# Substitutions in a nanobody against an Smr domain-containing protein

The target is an Smr domain-containing protein from Erysipelotrichales.

Target sequence: MLNEIDIHGYTVAEAKQQLDRYLDQLPLSIHEITVIHGFQRGTVLQQFVRKNYRHPRLVRTMLSMNKGQTTLLLK

Starting nanobody, numbered sequentially along the chain: QVQLVESGGGLVQAGGSLRLSCAASGFVFSVNDMGWYRQAPGKEREFVAAISGGRGSTYYADSVKGRFTISRDNAKNTVYLQMNSLKPEDTAVYYCAVGPRITPGYISGKVYWGQGTQVTVSS

The two are predicted to dock like this:
Amino acid sequence: MLNEIDIHGYTVAEAKQQLDRYLDQLPLSIHEITVIHGFQRGTVLQQFVRKNYRHPRLVRTMLSMNKGQTTLLLK
Amino acid sequence: QVQLVESGGGLVQAGGSLRLSCAASGFVFSVNDMGWYRQAPGKEREFVAAISGGRGSTYYADSVKGRFTISRDNAKNTVYLQMNSLKPEDTAVYYCAVGPRITPGYISGKVYWGQGTQVTVSS
Repeated sequence: MLNEIDIHGYTVAEAKQQLDRYLDQLPLSIHEITVIHGFQRGTVLQQFVRKNYRHPRLVRTMLSMNKGQTTLLLK
Repeated sequence: QVQLVESGGGLVQAGGSLRLSCAASGFVFSVNDMGWYRQAPGKEREFVAAISGGRGSTYYADSVKGRFTISRDNAKNTVYLQMNSLKPEDTAVYYCAVGPRITPGYISGKVYWGQGTQVTVSS
């Protein structure tokens, strides 16, 4: 099962669109996913995912030991 | 279970055309990159074409530019490879691939592979 989405290299607007599409289509049985966003070329996407992204299924974000990734917990 | 099922391979004369299809299931198709790789006997698997999940951007190996076209149909969870002006050197097993990012120059996450479909181009 692909429980990952890679948004690195997108604008924030594109990242939001792709995350919304992913979570809207993701089976309700999946409660945890990894967002690959990077951090070495800037933290704009990291901050967006960790602090600003909202979706009805999103319960919380969890920090990863890999700074280029964030875990989303889902309803 | 990620599943990729290739079809459309076969025997064709040089100068001919084939269209490969890859039916996908077990993942959110529309946000993942899809691609085609090929492997000829005694050679390493090589990149042929990719199409991104987000922007739908297409990428091609130099050896196939102008002859092959990759496309996807998100409603059918299917990626296609239209192969025109086929040459004997295009003979290989063609593999469908999927991953979060598999475009040339950047690969992230796990890449999943199909079983392959044989393409044979006779002179």

Every structure and every verdict on binding here comes from computation, not measurement.

1. Is the nanobody with p.Gly26Lys, p.Gly54Ser and p.Tyr112Gly a weaker or stronger partner for the target? Weaker, the prediction says, so the starting sequence remains the working design. Binder Gly26 (CDR1) and Gly54 (CDR2) only graze the target, while Tyr112 (CDR3) rests against target Leu2. Losing that ring may matter, but the variant cannot be placed reliably enough to tell.

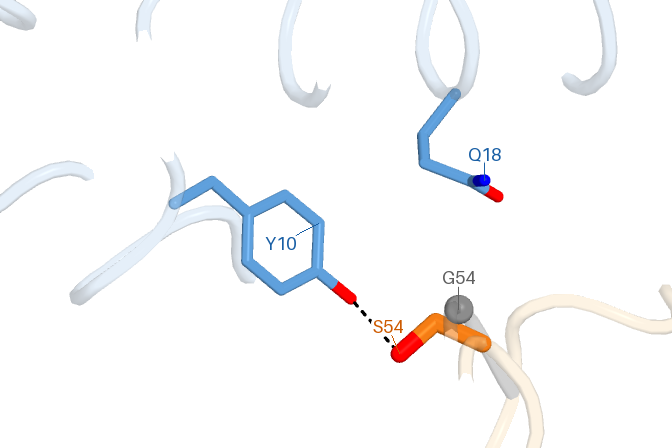
p.Gly54Ser near target Tyr10 and Gln18, with the old residue gray, the new one orange and the target's residues blue. Dashes in these pictures mark polar contacts in a single prediction; the description keeps to bonds found in a majority of the models.

2. Do p.Val31Leu and p.Gly54Tyr loosen the binder's hold? No, the predicted hold becomes firmer, and both enter the working design. In CDR1, Val31 lies against target Ile5, Arg21 and Tyr22, whereas the longer leucine meets Tyr22, Gln25 and Leu26, taking over from binder Val28, which moves to target Pro27. Binder Tyr54 lies along the target helix at Gln17, Gln18 and Arg21 and hydrogen-bonds to Gln17. Both larger side chains plausibly bury more surface, though their shares cannot be separated.

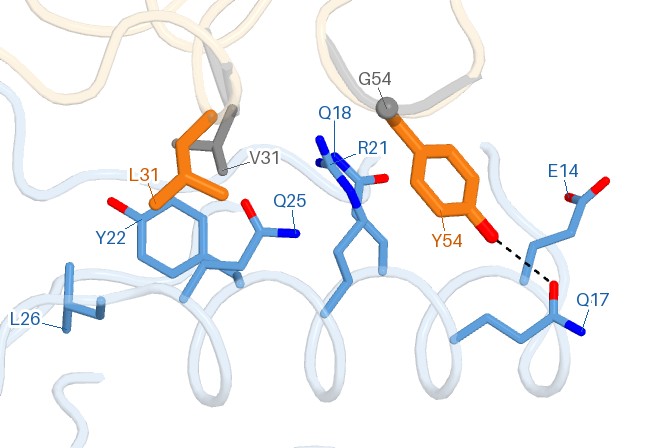
p.Val31Leu and p.Gly54Tyr near target Gln17, Gln18, Arg21, Tyr22, Gln25 and Leu26, with the old binder laid onto the new pose.

3. Are p.Leu31Arg, p.Tyr54Arg and p.Val98Asn tolerated without loss of affinity? No, predicted affinity falls sharply, and the working design stands. No dependable complex emerges, so the reasons are inferred. Arginines at binder positions 31 and 54 would bring positive charge near target Arg21, and asparagine would make binder Val98's hydrophobic contact with target Leu2 polar.

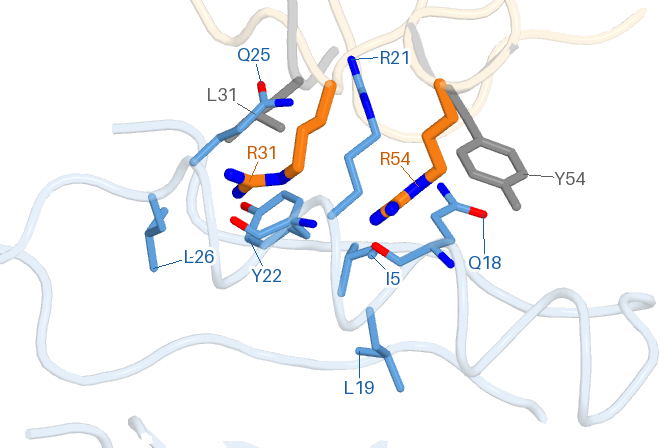
p.Tyr54Arg and p.Leu31Arg near target Gln18, Arg21, Tyr22 and Gln25, with the variant laid onto the earlier design's pose.

4. In what direction, if any, do p.Ser30Thr, p.Pro100Asn and p.Gly109His move binding? Upward, as modelled, and all are carried forward. In CDR3, Pro100 simply touches target Glu4, whereas Asn100 also contacts Ile5 and hydrogen-bonds to the backbone of Glu4 and Asp6. Unlike proline, asparagine can donate hydrogen bonds, which probably suits this strand. Binder His109 settles against target Ile36, which glycine hardly reaches. The set gains even though binder Thr30 loses serine's hydrogen bonds to target Arg21 and Gln25.

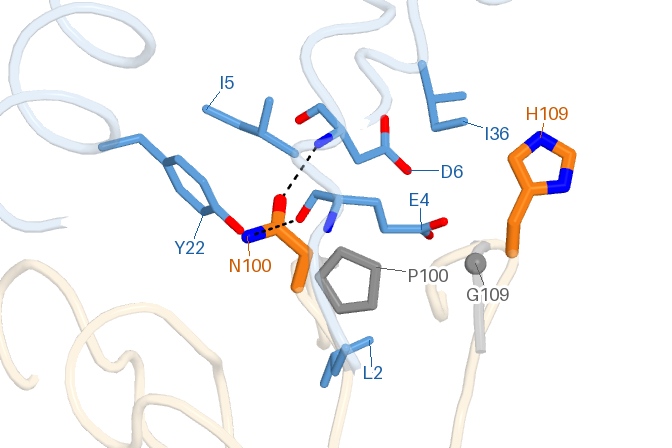
p.Pro100Asn and p.Gly109His with target Glu4, Ile5, Asp6 and Ile36.

5. Is binding gained or reduced with p.Leu31Val and p.Asn100Ala? Greatly reduced, by prediction, and neither is kept. The variant has no trustworthy placement. Valine would shorten the binder's reach toward target Tyr22, Gln25 and Leu26, and alanine would remove the amide facing the target strand. Either or both could be responsible.

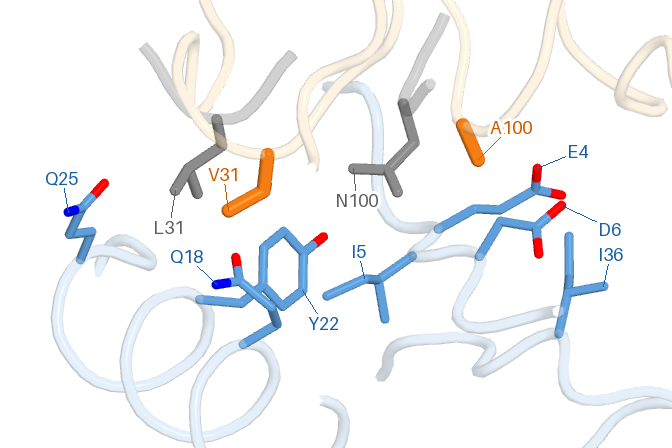
p.Asn100Ala and p.Leu31Val with target Glu4, Ile5, Asp6, Tyr22 and Gln25.

6. Do p.Leu31Pro and p.Asn100Tyr improve binding, or are they a liability? They are a large predicted liability and are dropped. The new contacts are uncertain, but proline may distort CDR1 where leucine meets the target helix, and tyrosine may be too bulky for asparagine's place beside target Glu4 to Asp6.

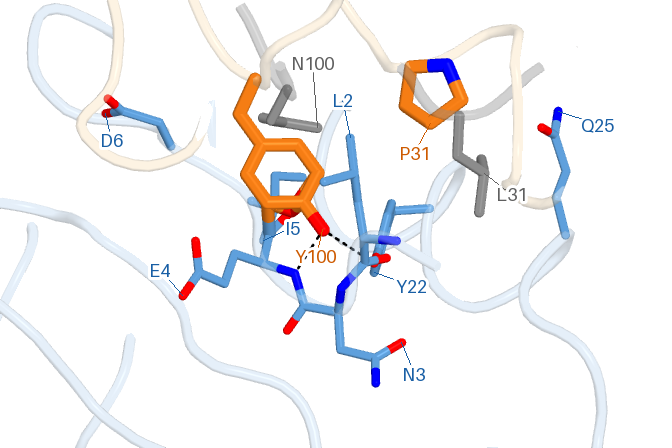
p.Asn100Tyr and p.Leu31Pro with target Glu4, Ile5, Asp6, Tyr22 and Gln25.

7. Do p.Thr30Ser and p.Gly99Ser make a weaker or stronger partner? Stronger, it appears from the prediction, and both join the working design. Binder Thr30 brushes target Gln25, and the restored serine brushes Arg21 as well. Binder position 99 only skims target Leu2, before and after. These contacts do not explain the gain.

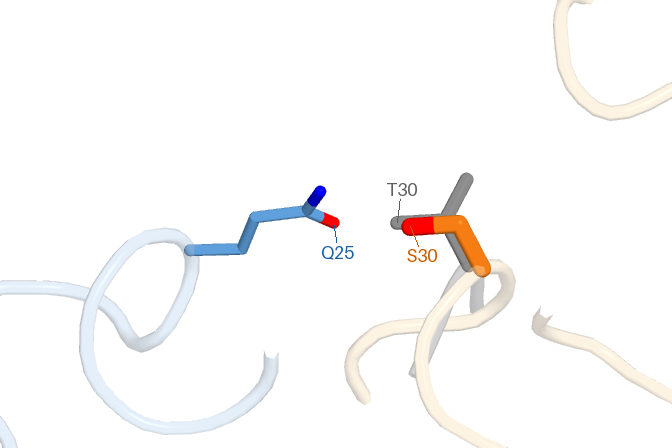
p.Thr30Ser beside target Gln25.

8. Do p.Asn32Tyr and p.His109Gly reduce how well the binder holds on? Yes, the computed hold is much reduced, so the working design is unchanged. Binder Asn32 touches target Leu2, and tyrosine adds hydrogen bonds to target Tyr22 and the backbone of Leu2 and Glu4. However, Gly109 gives up target Ile36 and the binder shifts, losing the bonds from its Tyr54 to target Gln17 and from its Asn100 to the target Glu4 backbone. The losses apparently outweigh the new contacts.

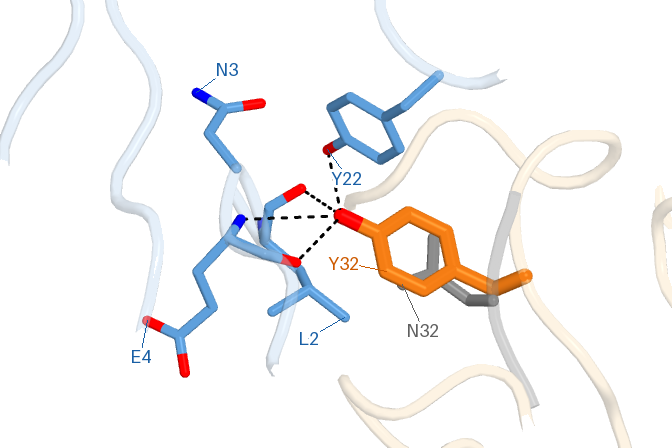
p.Asn32Tyr with target Leu2, Asn3, Glu4 and Tyr22.

9. Can the binder take p.Ser30Gly and p.Arg101Gln without losing affinity? No, much of the predicted affinity is lost, and both are set aside. Binder Ser30 makes little contact, but Arg101 forms a salt bridge with target Asp6, bonds to the backbone of Asp6 and His8, and leans on Tyr10. A shorter, neutral glutamine cannot form that bridge, which is a likely cause, although the variant yields no reliable structure.

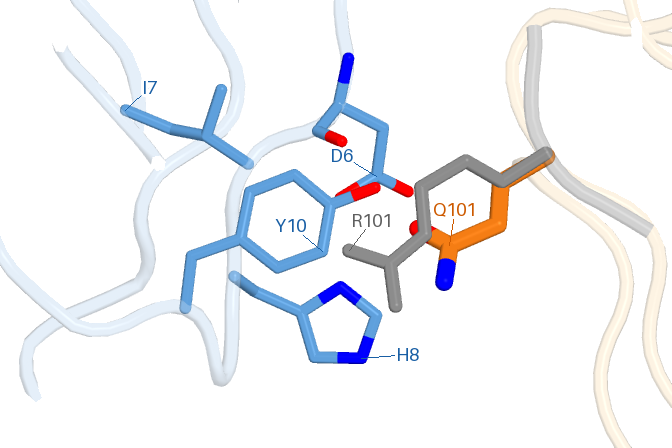
p.Arg101Gln near target Asp6, Ile7, His8 and Tyr10, with the variant laid onto the earlier design's pose.

10. Which way, if any, do p.Val28Trp and p.Asn32Arg move binding? Steeply downward in the model, so neither is adopted. Binder Val28 and Asn32 sit against target Pro27 and Leu2, respectively. With no credible complex to inspect, one can only suggest that tryptophan crowds the proline or that arginine's charge fits poorly beside the leucine.

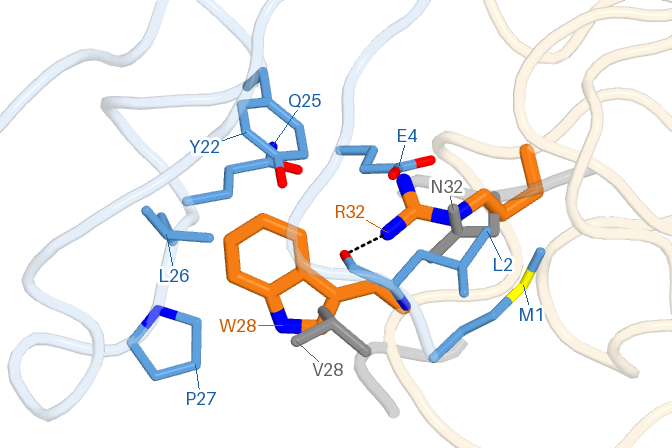
p.Asn32Arg and p.Val28Trp with target Leu2, Tyr22, Leu26 and Pro27.

11. Is binding gained or reduced with p.Tyr106Phe and p.Tyr112Ile? Predicted binding is heavily reduced, and both tyrosines stay. Binder Tyr106 hydrogen-bonds to target Asp6 and touches His8, while phenylalanine, lacking the hydroxyl, keeps only His8. Binder position 112 trades target Leu2 for Met1, and binder Asn32 and Lys110 also lose Leu2. The missing bond, the uncovered leucine or both may account for the drop.

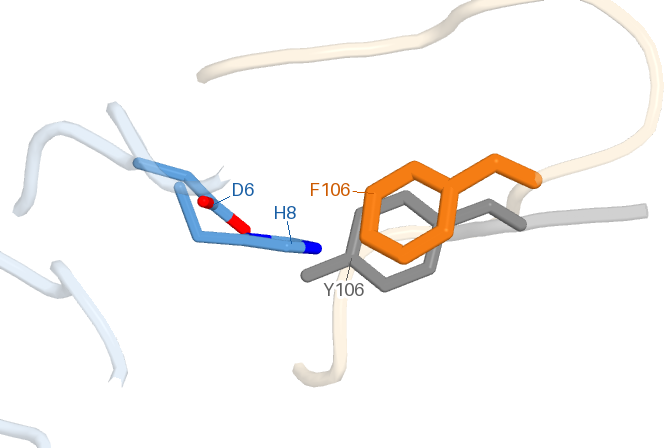
p.Tyr106Phe with target Asp6 and His8.

12. Are p.Asn100Arg and p.Arg101Ser an improvement or a liability? A severe liability, as computed, and they are discarded. The old residues both bond to the target backbone, between Glu4 and His8, and the new ones cannot be located with confidence. Net charge is preserved, which suggests that an arginine nearby does not replace one positioned to reach target Asp6.

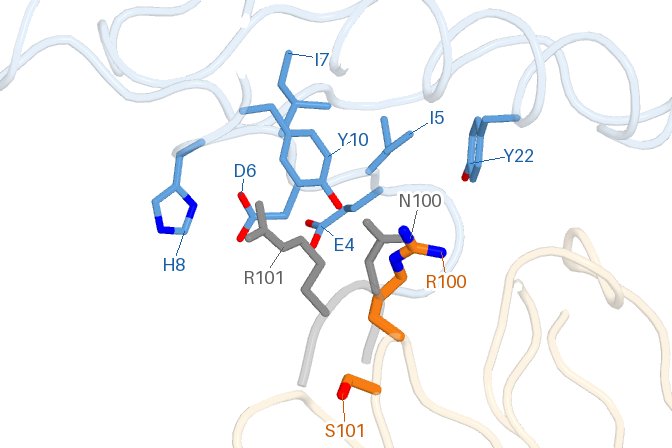
p.Asn100Arg and p.Arg101Ser with target Glu4, Asp6, His8 and Tyr10.

13. Is the variant with p.Val28Ile, p.Ser30Thr and p.Leu31Thr a weaker or stronger partner? Far weaker, according to the prediction, and the working design stands. Its binding mode is unresolved. A small, polar threonine at binder position 31 probably covers target Tyr22 and Leu26 less well than leucine, but the other CDR1 substitutions may contribute.

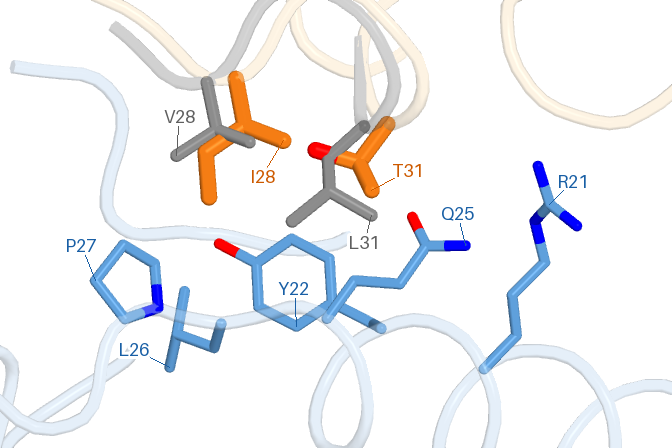
p.Leu31Thr and p.Val28Ile with target Tyr22, Gln25, Leu26 and Pro27.

14. Do p.Asn32Tyr, p.Asn100Pro and p.Tyr112Glu weaken the hold? No, the predicted hold is about the same, and the working design is retained. Binder Pro100 forfeits asparagine's bonds to the target strand, Glu112 scarcely reaches target Leu2, and binder His109 leaves target Ile36. Meanwhile binder Tyr32 bonds to target Tyr22 and the Asn3 backbone, and binder Ser30 and Lys110 gain bonds to target Gln25 and the Leu2 backbone, respectively. The changes seem to balance, so Tyr32 is not always harmful, nor Asn100 indispensable.

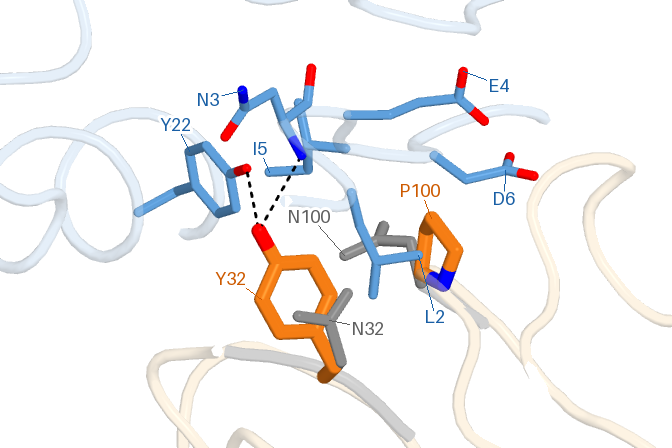
p.Asn100Pro and p.Asn32Tyr with target Leu2, Asn3, Glu4, Asp6 and Tyr22.

15. Are p.Asn100Lys and p.Lys110Arg tolerated? No, expected affinity drops a long way, and neither is kept. The model finds no convincing arrangement. Long, charged lysine may fit the target strand less well than compact asparagine, and arginine may disturb binder Lys110's contact with target Leu2.

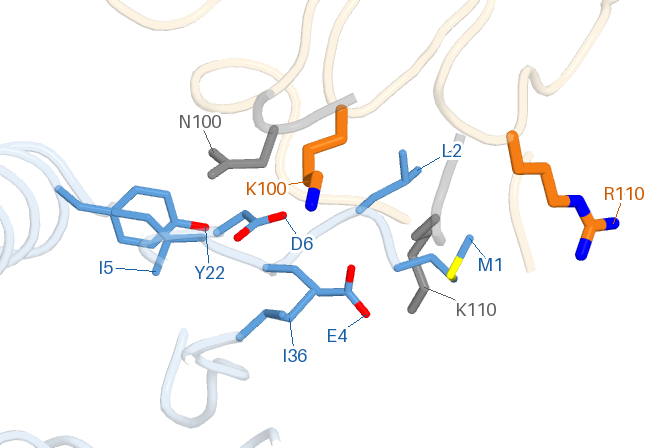
p.Asn100Lys and p.Lys110Arg with target Leu2, Glu4, Ile5 and Asp6.

16. In what direction, if any, do p.Val28Trp and p.Lys110Met move binding? Far downward, by prediction, so both are rejected. The old binder residues touch target Pro27 and Leu2, respectively, and the new contacts cannot be trusted. Tryptophan at position 28 also features in the loss at step 10, hinting at limited room, though it is never tested alone.

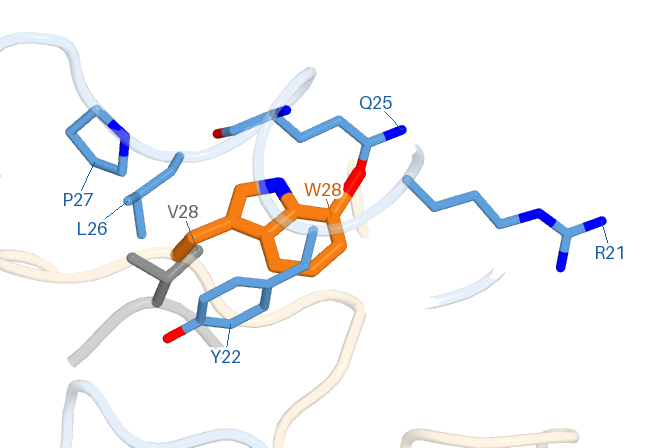
p.Val28Trp with target Tyr22, Gln25, Leu26 and Pro27.

The best design overall comes from step 7 and differs from the start by p.Val31Leu, p.Gly54Tyr, p.Gly99Ser, p.Pro100Asn and p.Gly109His. It is predicted to bind far better than the starting nanobody, with moderate confidence in the modelled interface.

Final sequence: QVQLVESGGGLVQAGGSLRLSCAASGFVFSLNDMGWYRQAPGKEREFVAAISGYRGSTYYADSVKGRFTISRDNAKNTVYLQMNSLKPEDTAVYYCAVSNRITPGYISHKVYWGQGTQVTVSS

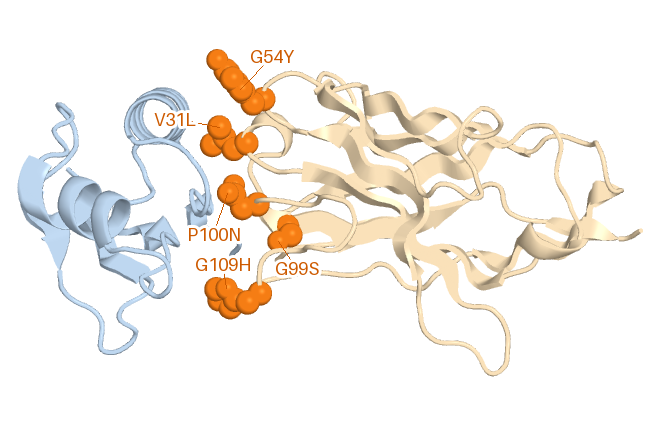
The whole final complex, with the target pale blue, the binder pale orange and side chains that differ from the start as orange spheres.

The predictions favor a CDR3 that offers well-placed polar groups to target Glu4 through His8. Binder Asn100 bonds to the backbone there, Arg101 pairs with target Asp6, and the hydroxyl-bearing Tyr106 and Ser108 bond to the same aspartate. They also favor covering the target helix with leucine at binder position 31 and tyrosine at 54, with binder Val28 against target Pro27 and binder His109 against target Ile36. Binder Asn32, Val98, Lys110 and Tyr112 surround target Leu2.

The predictions disfavor variants that remove binder Arg101 or the Tyr106 hydroxyl, shorten or charge Leu31, put tryptophan at 28, or put alanine or a large side chain at 100. Because every step combines substitutions, each preference at a single position remains an inference.